The target is a DUF4806 domain-containing protein from the melanogaster group of fruit flies, possibly just one domain of it. Its site is mostly helical, with a nearby loop, and mixes hydrophobic, polar and charged side chains.

Target sequence: MEKRSERIRQRLRAAQLEENTKQAASNMALVNKVLLGGKAKNVPEDEAFPVSSDKDLVALELKISESEESKKRYIKAVTKLLKRNNLSKTIKSVMAEQLLCAYNISGRNGRKALKSFPQFFSVLIDCIGSLVGQQAAERALSHALGCVKNNANKKKKKTM

The starting design is an 83-residue minibinder: MSKLEMVQEMKRKAKKILASLKGNDEKAKAIKMFARSFIKVLSDHEQILLDGSGEVTDDDIYQLQSMLPILTVFAEIYREMKQ

Co-folded model of the target and the binder:
């Protein structure tokens, strides 16, 4: 009898958490509509790239999260960009070089986390996984980010 | 940093952003609604971590961590519009 009541309370807590999570997502979508006019739906996917700022990353994350159909369209667009050459070159077609240098996957060593944008990160991993295998995708991304940073350091003529 | 400390820090930052939004127009109201609901989800996870009533996974932390940059940028855009 007590175990049944405890299970009911646990179900109510889980249902409440799920409802609160849905409400936060709905409110985020409302801000996108009210603040940005919802124009993410009107921009062709290939014109969205490369993303060049944190604001562009937020806008892209919101566009990808709108629907499963939107996510599939972005997967197709990003895959086309990434397959043109090796990943260390083609990743700059998805994110601008200065933005790539500010990020890594987990946000360690004073950098920002790509995993803070889970829909965009999922798109990247799905696309890279289709090219190199899903189990190797995250390592390949990390390697490509490292290559971009190394090349950017070689190009620097000034240091602060 | 523990999961509890991460959730508590996100909650502190989200509350600071909420308090910084001074307008009462539709845009400010919408951003405040998002901030309040995000804080509520953070409080739900904080309670689970404090009383041990369930598990907060690394994926849960990921999802929470994604909302804070979005809220921050929304507030920045709003402030720029008001200048």
């Amino acid at each position: 009898m007590e175990k049944r009541s405890e299970r009911i309370r646990q179900r109510l807590r889980a249902a409440q958490l799920e409802e609160n999570t849905k409400q936060a997502a709905s409110n985020m979508a409302l801000v996108n509509k009210v603040l940005l006019g919802g124009k993410a739906k009107n921009v062709p996917e290939d014109e969205a790239f490369p993303v060049s700022s944190d604001k562009d990353l937020v806008a892209l994350e919101l566009k990808i999260s709108e629907s499963e159909e939107s996510k599939k369209r972005y997967i197709k667009a990003v895959t086309k960009l990434l397959k043109r050459n090796n990943l260390s070159k083609t990743i700059k077609s998805v994110m601008a070089e200065q933005l790539l240098c500010a990020y890594n996957i987990s946000g360690r060593n004073g950098r920002k986390a790509l995993k803070s944008f889970p829909q965009f990160f999922s798109v990247l991993i799905d696309c890279i996984g289709s090219l190199v295998g899903q189990q190797a995708a995250e390592r390949a991304l990390s390697h490509a980010l490292g290559c971009v940073k190394n090349n950017a350091n070689k190009k620097k003529k000034k240091t602060m | 940093m523990s999961k509890l400390e991460m959730v508590q820090e996100m909650k502190r930052k989200a509350k600071k952003i909420l308090a910084s939004l001074k307008g009462n127009d539709e845009k400010a109201k919408a951003i405040k609604m998002f901030a309040r609901s995000f804080i509520k989800v953070l409080s739900d996870h904080e309670q689970i971590l404090l009383d041990g009533s369930g598990e907060v996974t690394d994926d849960d932390i990921y999802q929470l961590q994604s909302m804070l940059p979005i809220l921050t940028v929304f507030a920045e855009i709003y402030r720029e519009m008001k200048q």

Binder helix 2 lies along the target from R13 to L35, while helix 3 meets target M28, L35, the K55 to L62 stretch and K115 to P118. Nothing here is measured: the structures are computed, and each outcome comes from comparing modelled interfaces. Every step edits the binder and is judged against the baseline, the best design so far.

## Step 1: Y78L

Will Y78L let the binder engage the target more strongly?

Prediction: No, about as strongly. Y78, on helix 3, only grazes target L35, and leucine makes no lasting contact. Binder V73 and E80 also lose hold of target K55, without evident cost. The starting design remains the baseline.

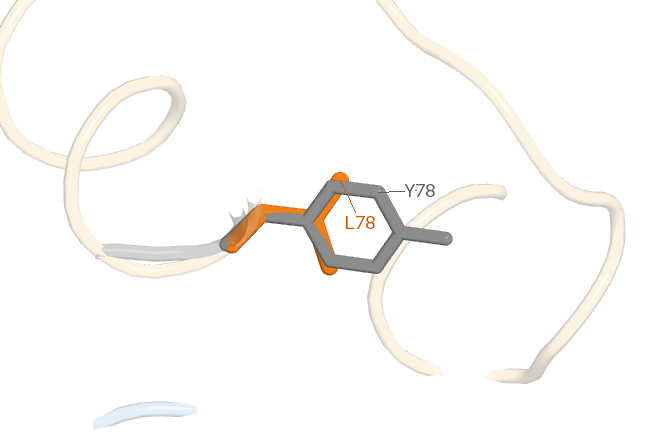
Y78L, with the old binder laid onto the new pose and no target residue near enough to draw; close-ups show old side chains in gray, new ones in orange and target residues in blue. Only one of the repeated predictions is pictured each time, with dashes for its possible hydrogen bonds; the text counts only contacts that most of the models share.

## Step 2: K40A+P69L+K82Q

Does K40A+P69L+K82Q undermine what the baseline already does well?

Prediction: No, it builds on it, and all three edits carry forward. On helix 3, L69 keeps proline's contact with target F117 but not S116. A40 still touches target N20, and position 82 stays off the interface. Binder D44 gains a hydrogen bond to target Q16, and binder Y62 reaches target S106 and A113. Replacing proline may steady the helix, though no edit is isolated.

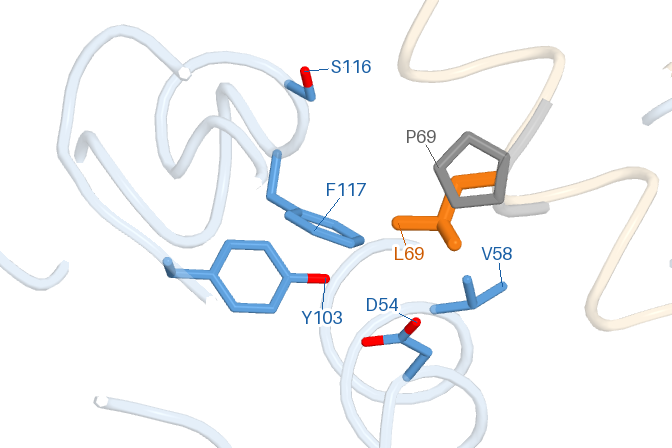
P69L beside target D54, V58, Y103, S116 and F117.

## Step 3: D44E+D51Q+I77K

Does D44E+D51Q+I77K raise, lower or preserve binding?

Prediction: It preserves it, and the baseline stands. On helix 2, E44 keeps the hydrogen bond to target N20 but loses the one to Q16, while Q51 gives up the salt bridge to target R13. K77 stays against target L35 and L36 but leaves K55. The lost polar links appear dispensable.

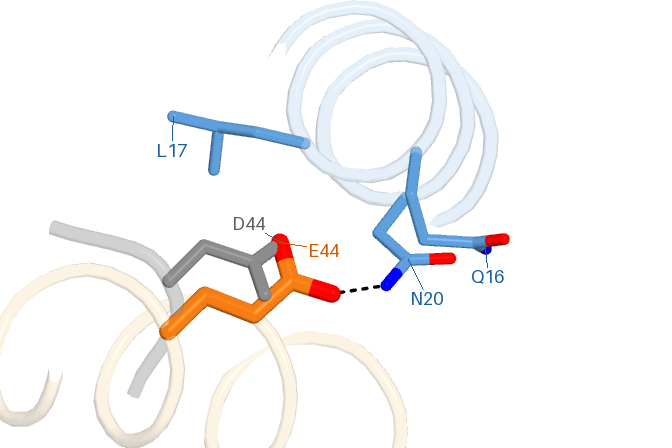
D44E with target Q16, L17 and N20.

## Step 4: E26P+Q47Y+I77T

Does E26P+Q47Y+I77T improve binding, or is it a liability?

Prediction: It improves binding, and these edits join the baseline. Like glutamine, Y47 on helix 2 rests against target R13, but it adds a hydrogen bond as binder D51 loses its salt bridge there. P26 only brushes target V34, and the smaller T77 keeps target L35 while releasing L36 and K55. Tyrosine's ring and hydroxyl suit arginine, but the credit cannot be assigned to one edit.

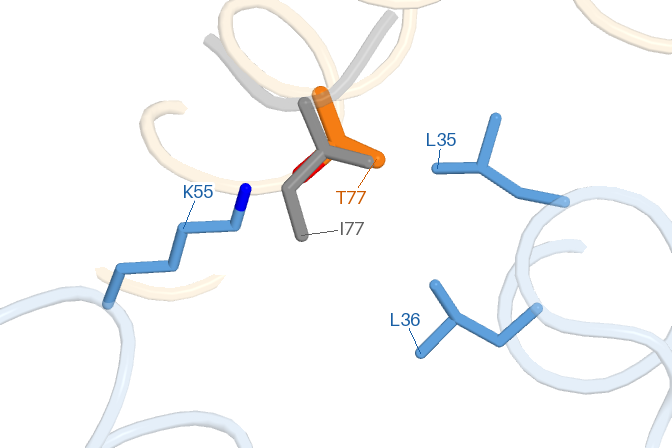
I77T near target L35, L36 and K55.

## Step 5: F74W

Is the effect of F74W on affinity positive, negative or null?

Prediction: Negative, so F74 stays. Both side chains reach from helix 3 to target M28, V31, N32, L35 and L62, so the contacts explain little. Binder M67 does lose target A24, and the larger double ring may fit this mostly hydrophobic patch less comfortably.

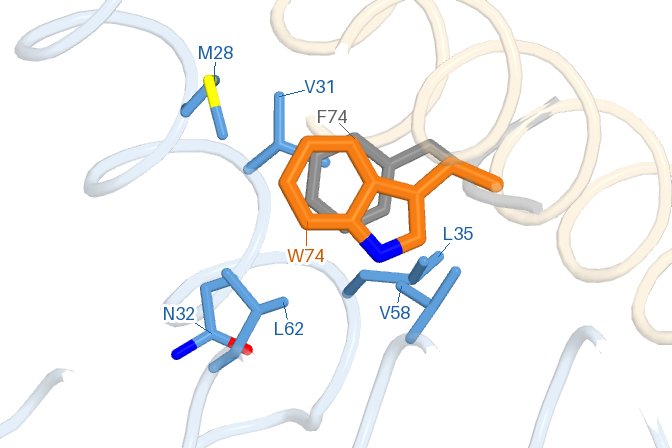
F74W among target M28, V31, N32, L35, V58 and L62.

## Step 6: V73Y

Is V73Y bad news for binding?

Prediction: No, good news: binding rises greatly, and Y73 enters the baseline. Valine on helix 3 touches target K55 and V58. Tyrosine keeps both and extends to L36, A59 and L62. Its ring probably fills hydrophobic space between two target helices that valine leaves open. This edit is made alone, so the gain is its own.

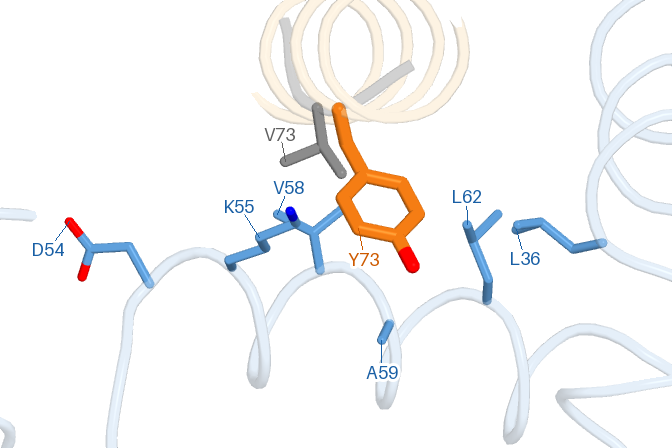
V73Y with target L36, D54, K55, V58, A59 and L62.

## Step 7: A30F+D44Q+Y62H

Will A30F+D44Q+Y62H let the binder engage the target more strongly?

Prediction: No, about as strongly, so none is kept. F30 trades target V31 for L30 and V34, and Q44 keeps its hydrogen bond to target N20 but not Q16. On helix 3, H62 loses target A113 yet retains tyrosine's contact with K115 and its hydrogen bond to the S106 backbone. Another polar ring seems able to serve here.

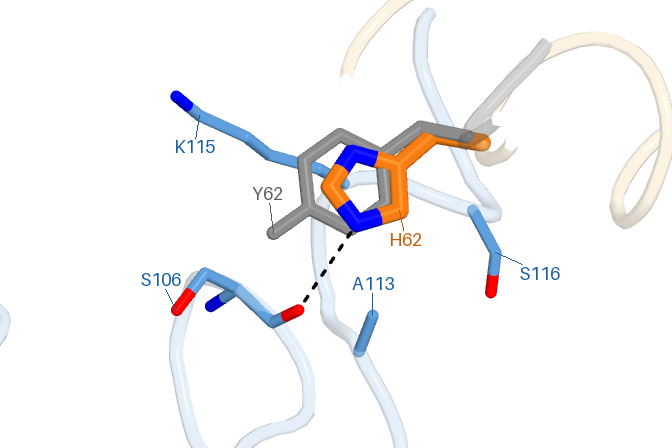
Y62H beside target S106, A113, K115 and S116.

## Step 8: I31V+Y62S+Q63D

Does I31V+Y62S+Q63D undermine the baseline's hold on the target?

Prediction: Yes, severely, and the edits are dropped. S62 touches only target K115, losing A113 and S106 along with the hydrogen bond. Shortening binder I31 loosens its contact with target V31, and D63 loses a faint contact with target P118. Removing the ring at 62 is a plausible cause, though the other edits may contribute.

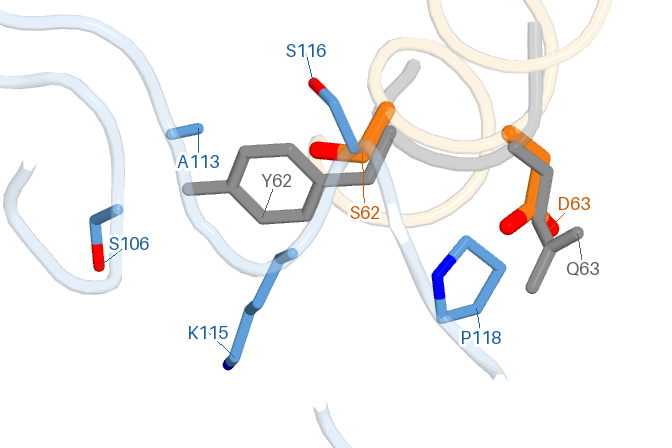
Y62S and Q63D near target S106, A113, K115, S116 and P118.

## Step 9: F34I+S66R+F74N

Does F34I+S66R+F74N raise, lower or preserve binding?

Prediction: It lowers it, leaving the baseline unchanged. N74 hydrogen-bonds to target N32 but abandons M28, V31, L36 and L62. R66 swaps a hydrogen bond to the target S116 backbone for one to S65 and a salt bridge with E61. I34 exchanges target A24 for V31. The new polar links apparently cannot repay the lost hydrophobic contact.

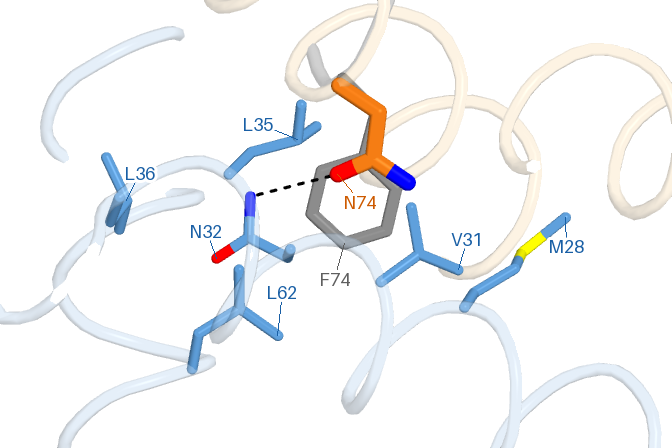
F74N among target M28, V31, N32, L35, L36 and L62.

## Step 10: I31F+S66Q+L69F

Does I31F+S66Q+L69F improve binding, or is it a liability?

Prediction: It is a liability and is discarded. F69 keeps target F117 and spreads to D54, K112 and S116. However, Q66 loses serine's hydrogen bond to the target S116 backbone, and F31, despite its size, only skims target V31. The added bulk may disturb the fit, but the blame cannot be divided.

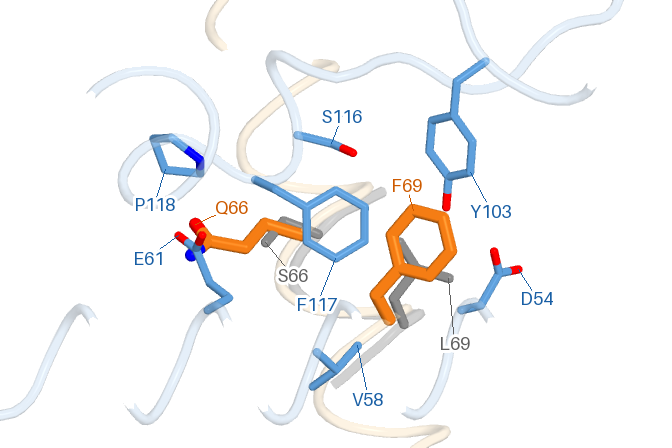
L69F and S66Q with target D54, V58, E61, Y103, S116, F117 and P118.

## Step 11: A30G+Y62F+I70G

Is the effect of A30G+Y62F+I70G on affinity positive, negative or null?

Prediction: Null, and the baseline holds. F62 still lies against target S106, A113 and K115 without tyrosine's hydrogen bond, suggesting that the ring matters more than the hydroxyl. G30 nearly loses target V31, while G70 leaves target L62 and hardly reaches M28. The contacts do not explain why these losses are tolerated.

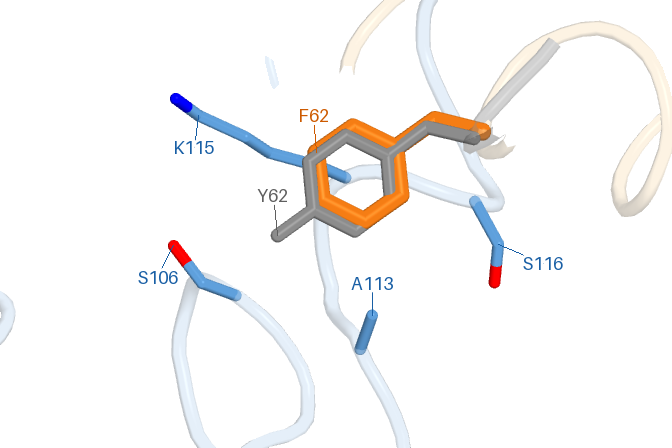
Y62F beside target S106, A113, K115 and S116.

## Step 12: F38L+Y62V+Y73W

Is F38L+Y62V+Y73W bad news for binding?

Prediction: Yes, binding suffers badly, so nothing carries forward. W73 keeps tyrosine's partners and adds a hydrogen bond to the target K55 backbone, while position 38 remains marginal at target A24. V62 gains target S116 but loses S106 and its hydrogen bond. As in step 8, losing this ring accompanies a large drop, though tryptophan's bulk could also be responsible.

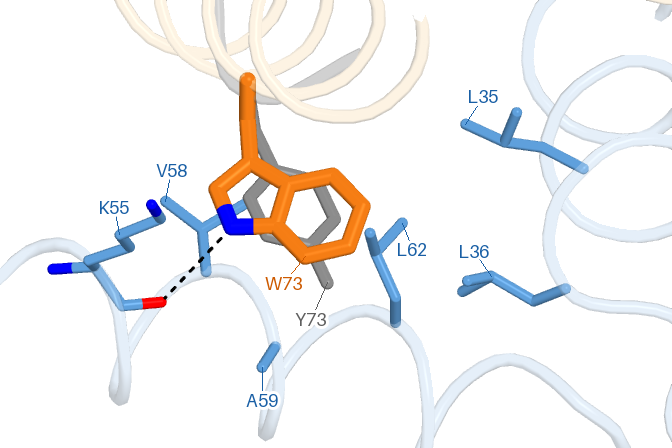
Y73W with target L35, L36, K55, V58, A59 and L62.

## Step 13: V41A+F74M+Y78K

Will V41A+F74M+Y78K let the binder engage the target more strongly?

Prediction: No, less strongly, and the baseline stays. A41 still touches target N20, and K78 still touches target L35. M74 holds target M28, V31, N32 and L35 but misses L36 and L62. A flexible chain may fill this patch less well than a flat ring, although it is not tested alone.

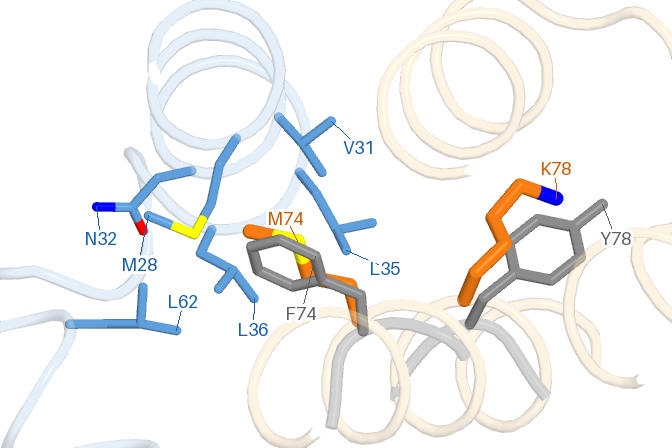
F74M and Y78K near target M28, V31, N32, L35, L36 and L62.

## Step 14: K27I+F34Y+D44V

Does K27I+F34Y+D44V undermine what the baseline already does well?

Prediction: No, it keeps pace, without replacing the baseline. On helix 2, I27 retains target V34 and L35, and Y34 retains target A24, N27 and M28. V44 touches target Q16 and L17 but cannot make aspartate's hydrogen bonds, which appear nonessential. A new backbone hydrogen bond from binder A40 to target N20 may compensate.

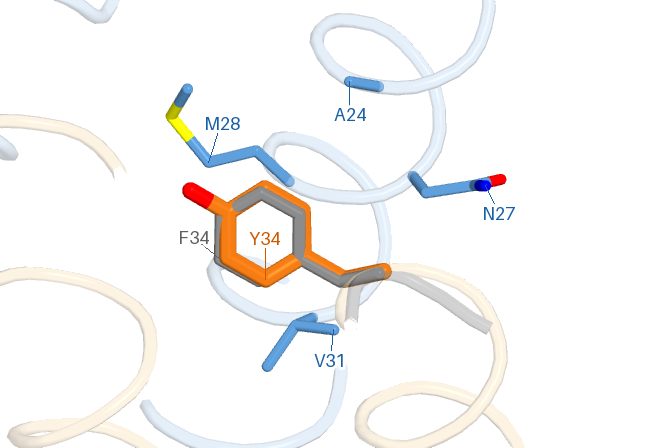
F34Y against target A24, N27, M28 and V31.

## Step 15: P26E+F34Y+I48P

Does P26E+F34Y+I48P raise, lower or preserve binding?

Prediction: It preserves it, and the edits are set aside. Y34 again matches phenylalanine's contacts, and position 26 only grazes target V34 either way. P48 trades a faint contact with target L17 for one with R13, which binder Y47 loses. This end of helix 2 seems forgiving.

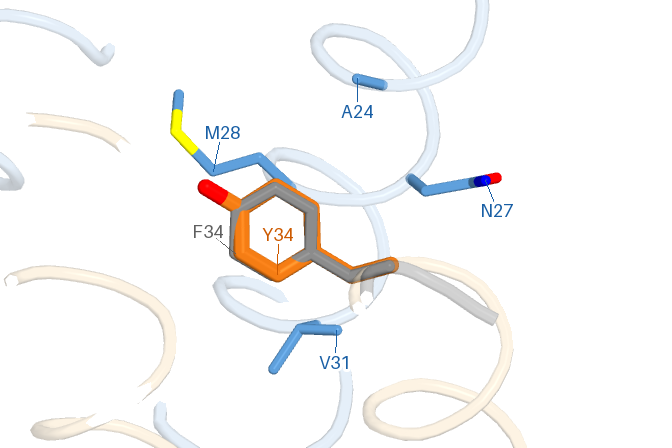
F34Y with target A24, N27, M28 and V31.

## Step 16: M67I

Does M67I improve binding, or is it a liability?

Prediction: Neither; it is neutral, and M67 stays. Methionine reaches from helix 3 to target A24, whereas the shorter, branched isoleucine finds no stable partner. Binder Y73 also slips off target L36. Neither contact seems critical.

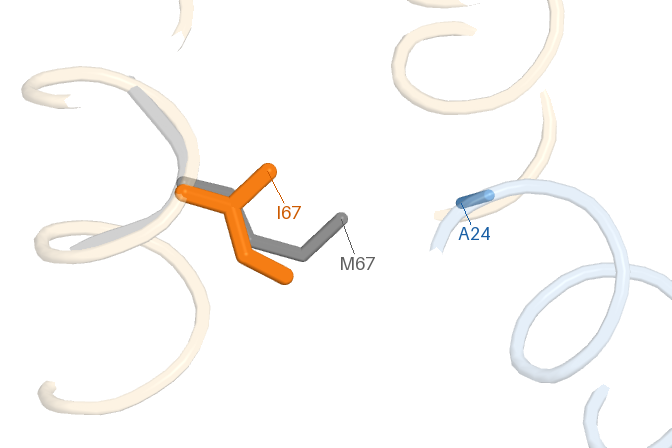
M67I near target A24.

## Step 17: D44V+L69V+F74L

Is the effect of D44V+L69V+F74L on affinity positive, negative or null?

Prediction: Strongly negative, so the baseline stands. L74 keeps target V31, L35 and L36 but loses M28, N32 and L62. V69 retains target F117 and adds V58, while V44 touches only target L17. Since D44V is tolerated in step 14, suspicion falls on the lost ring at 74 or on valine at 69, which suits helices poorly.

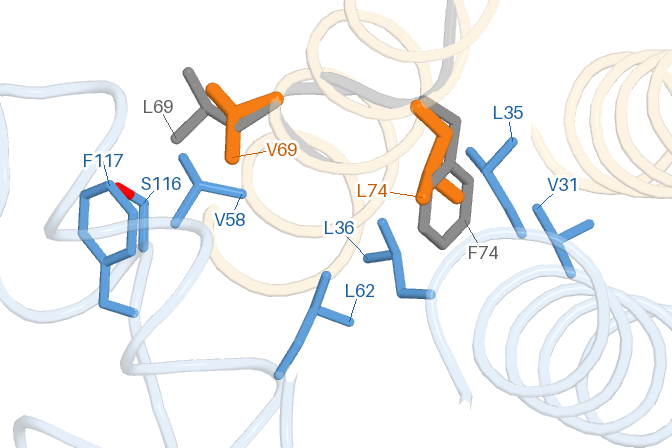
F74L and L69V with target V31, L35, L36, V58, L62, S116 and F117.

## Step 18: F74Y

Is F74Y bad news for binding?

Prediction: No, it is neutral news, and F74 stays. Tyrosine keeps target M28, V31 and L35 and hydrogen-bonds to N32 and the M28 backbone, but loses L36 and L62. The similar ring presumably preserves the fit, with the new bonds offsetting the lost contacts.

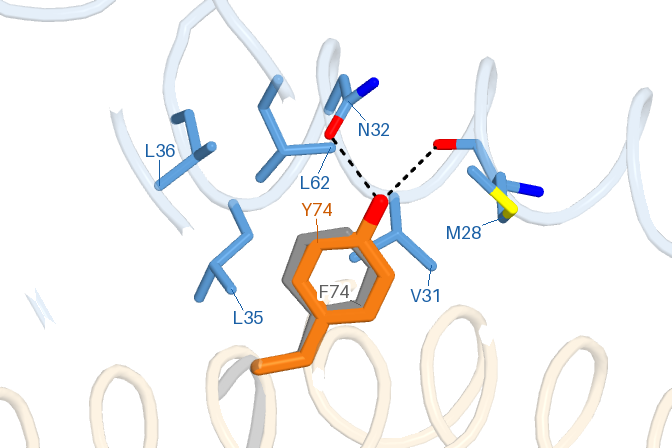
F74Y among target M28, V31, N32, L35, L36 and L62.

## What this target wants

The best design comes from step 6 and carries E26P+K40A+Q47Y+P69L+V73Y+I77T+K82Q. Its modelled interface is confident, and it is predicted to bind far better than the start.

Final sequence: MSKLEMVQEMKRKAKKILASLKGNDPKAKAIKMFARSFIAVLSDHEYILLDGSGEVTDDDIYQLQSMLLILTYFAETYREMQQ

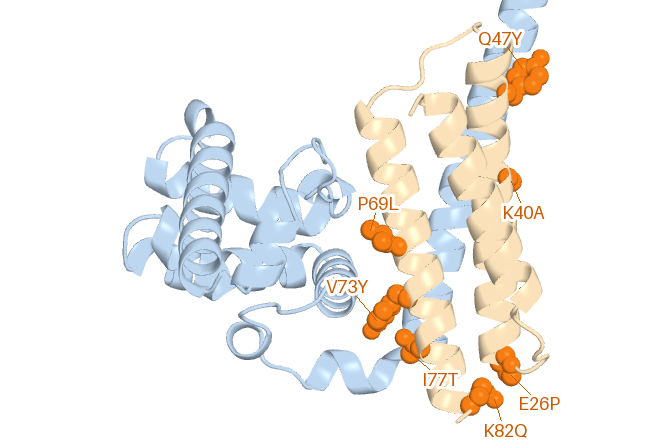
The final complex, with the target pale blue, the binder pale orange and side chains that differ from the start as orange spheres.

The predictions favor aromatic rings at three positions on binder helix 3. Tyrosine at 73, the clearest gain, spans target L36, K55, V58, A59 and L62. Position 74 wants phenylalanine or tyrosine against target M28, V31 and L35. Position 62 takes tyrosine, phenylalanine or histidine beside target S106 and K115.

With less certainty, since these are changed only in combination, the predictions favor keeping binder I31 against target V31, the small S66 by target S116, and L69 against target F117. Binder position 34 accepts phenylalanine or tyrosine, while 27, 30, 44 and 67 tolerate substitution.

They argue against tryptophan at 74 and, from combined edits, against non-aromatic side chains at 62 or 74 and possibly tryptophan at 73. Above all, they disfavor giving up a well-fitted ring for extra hydrogen bonds or a salt bridge.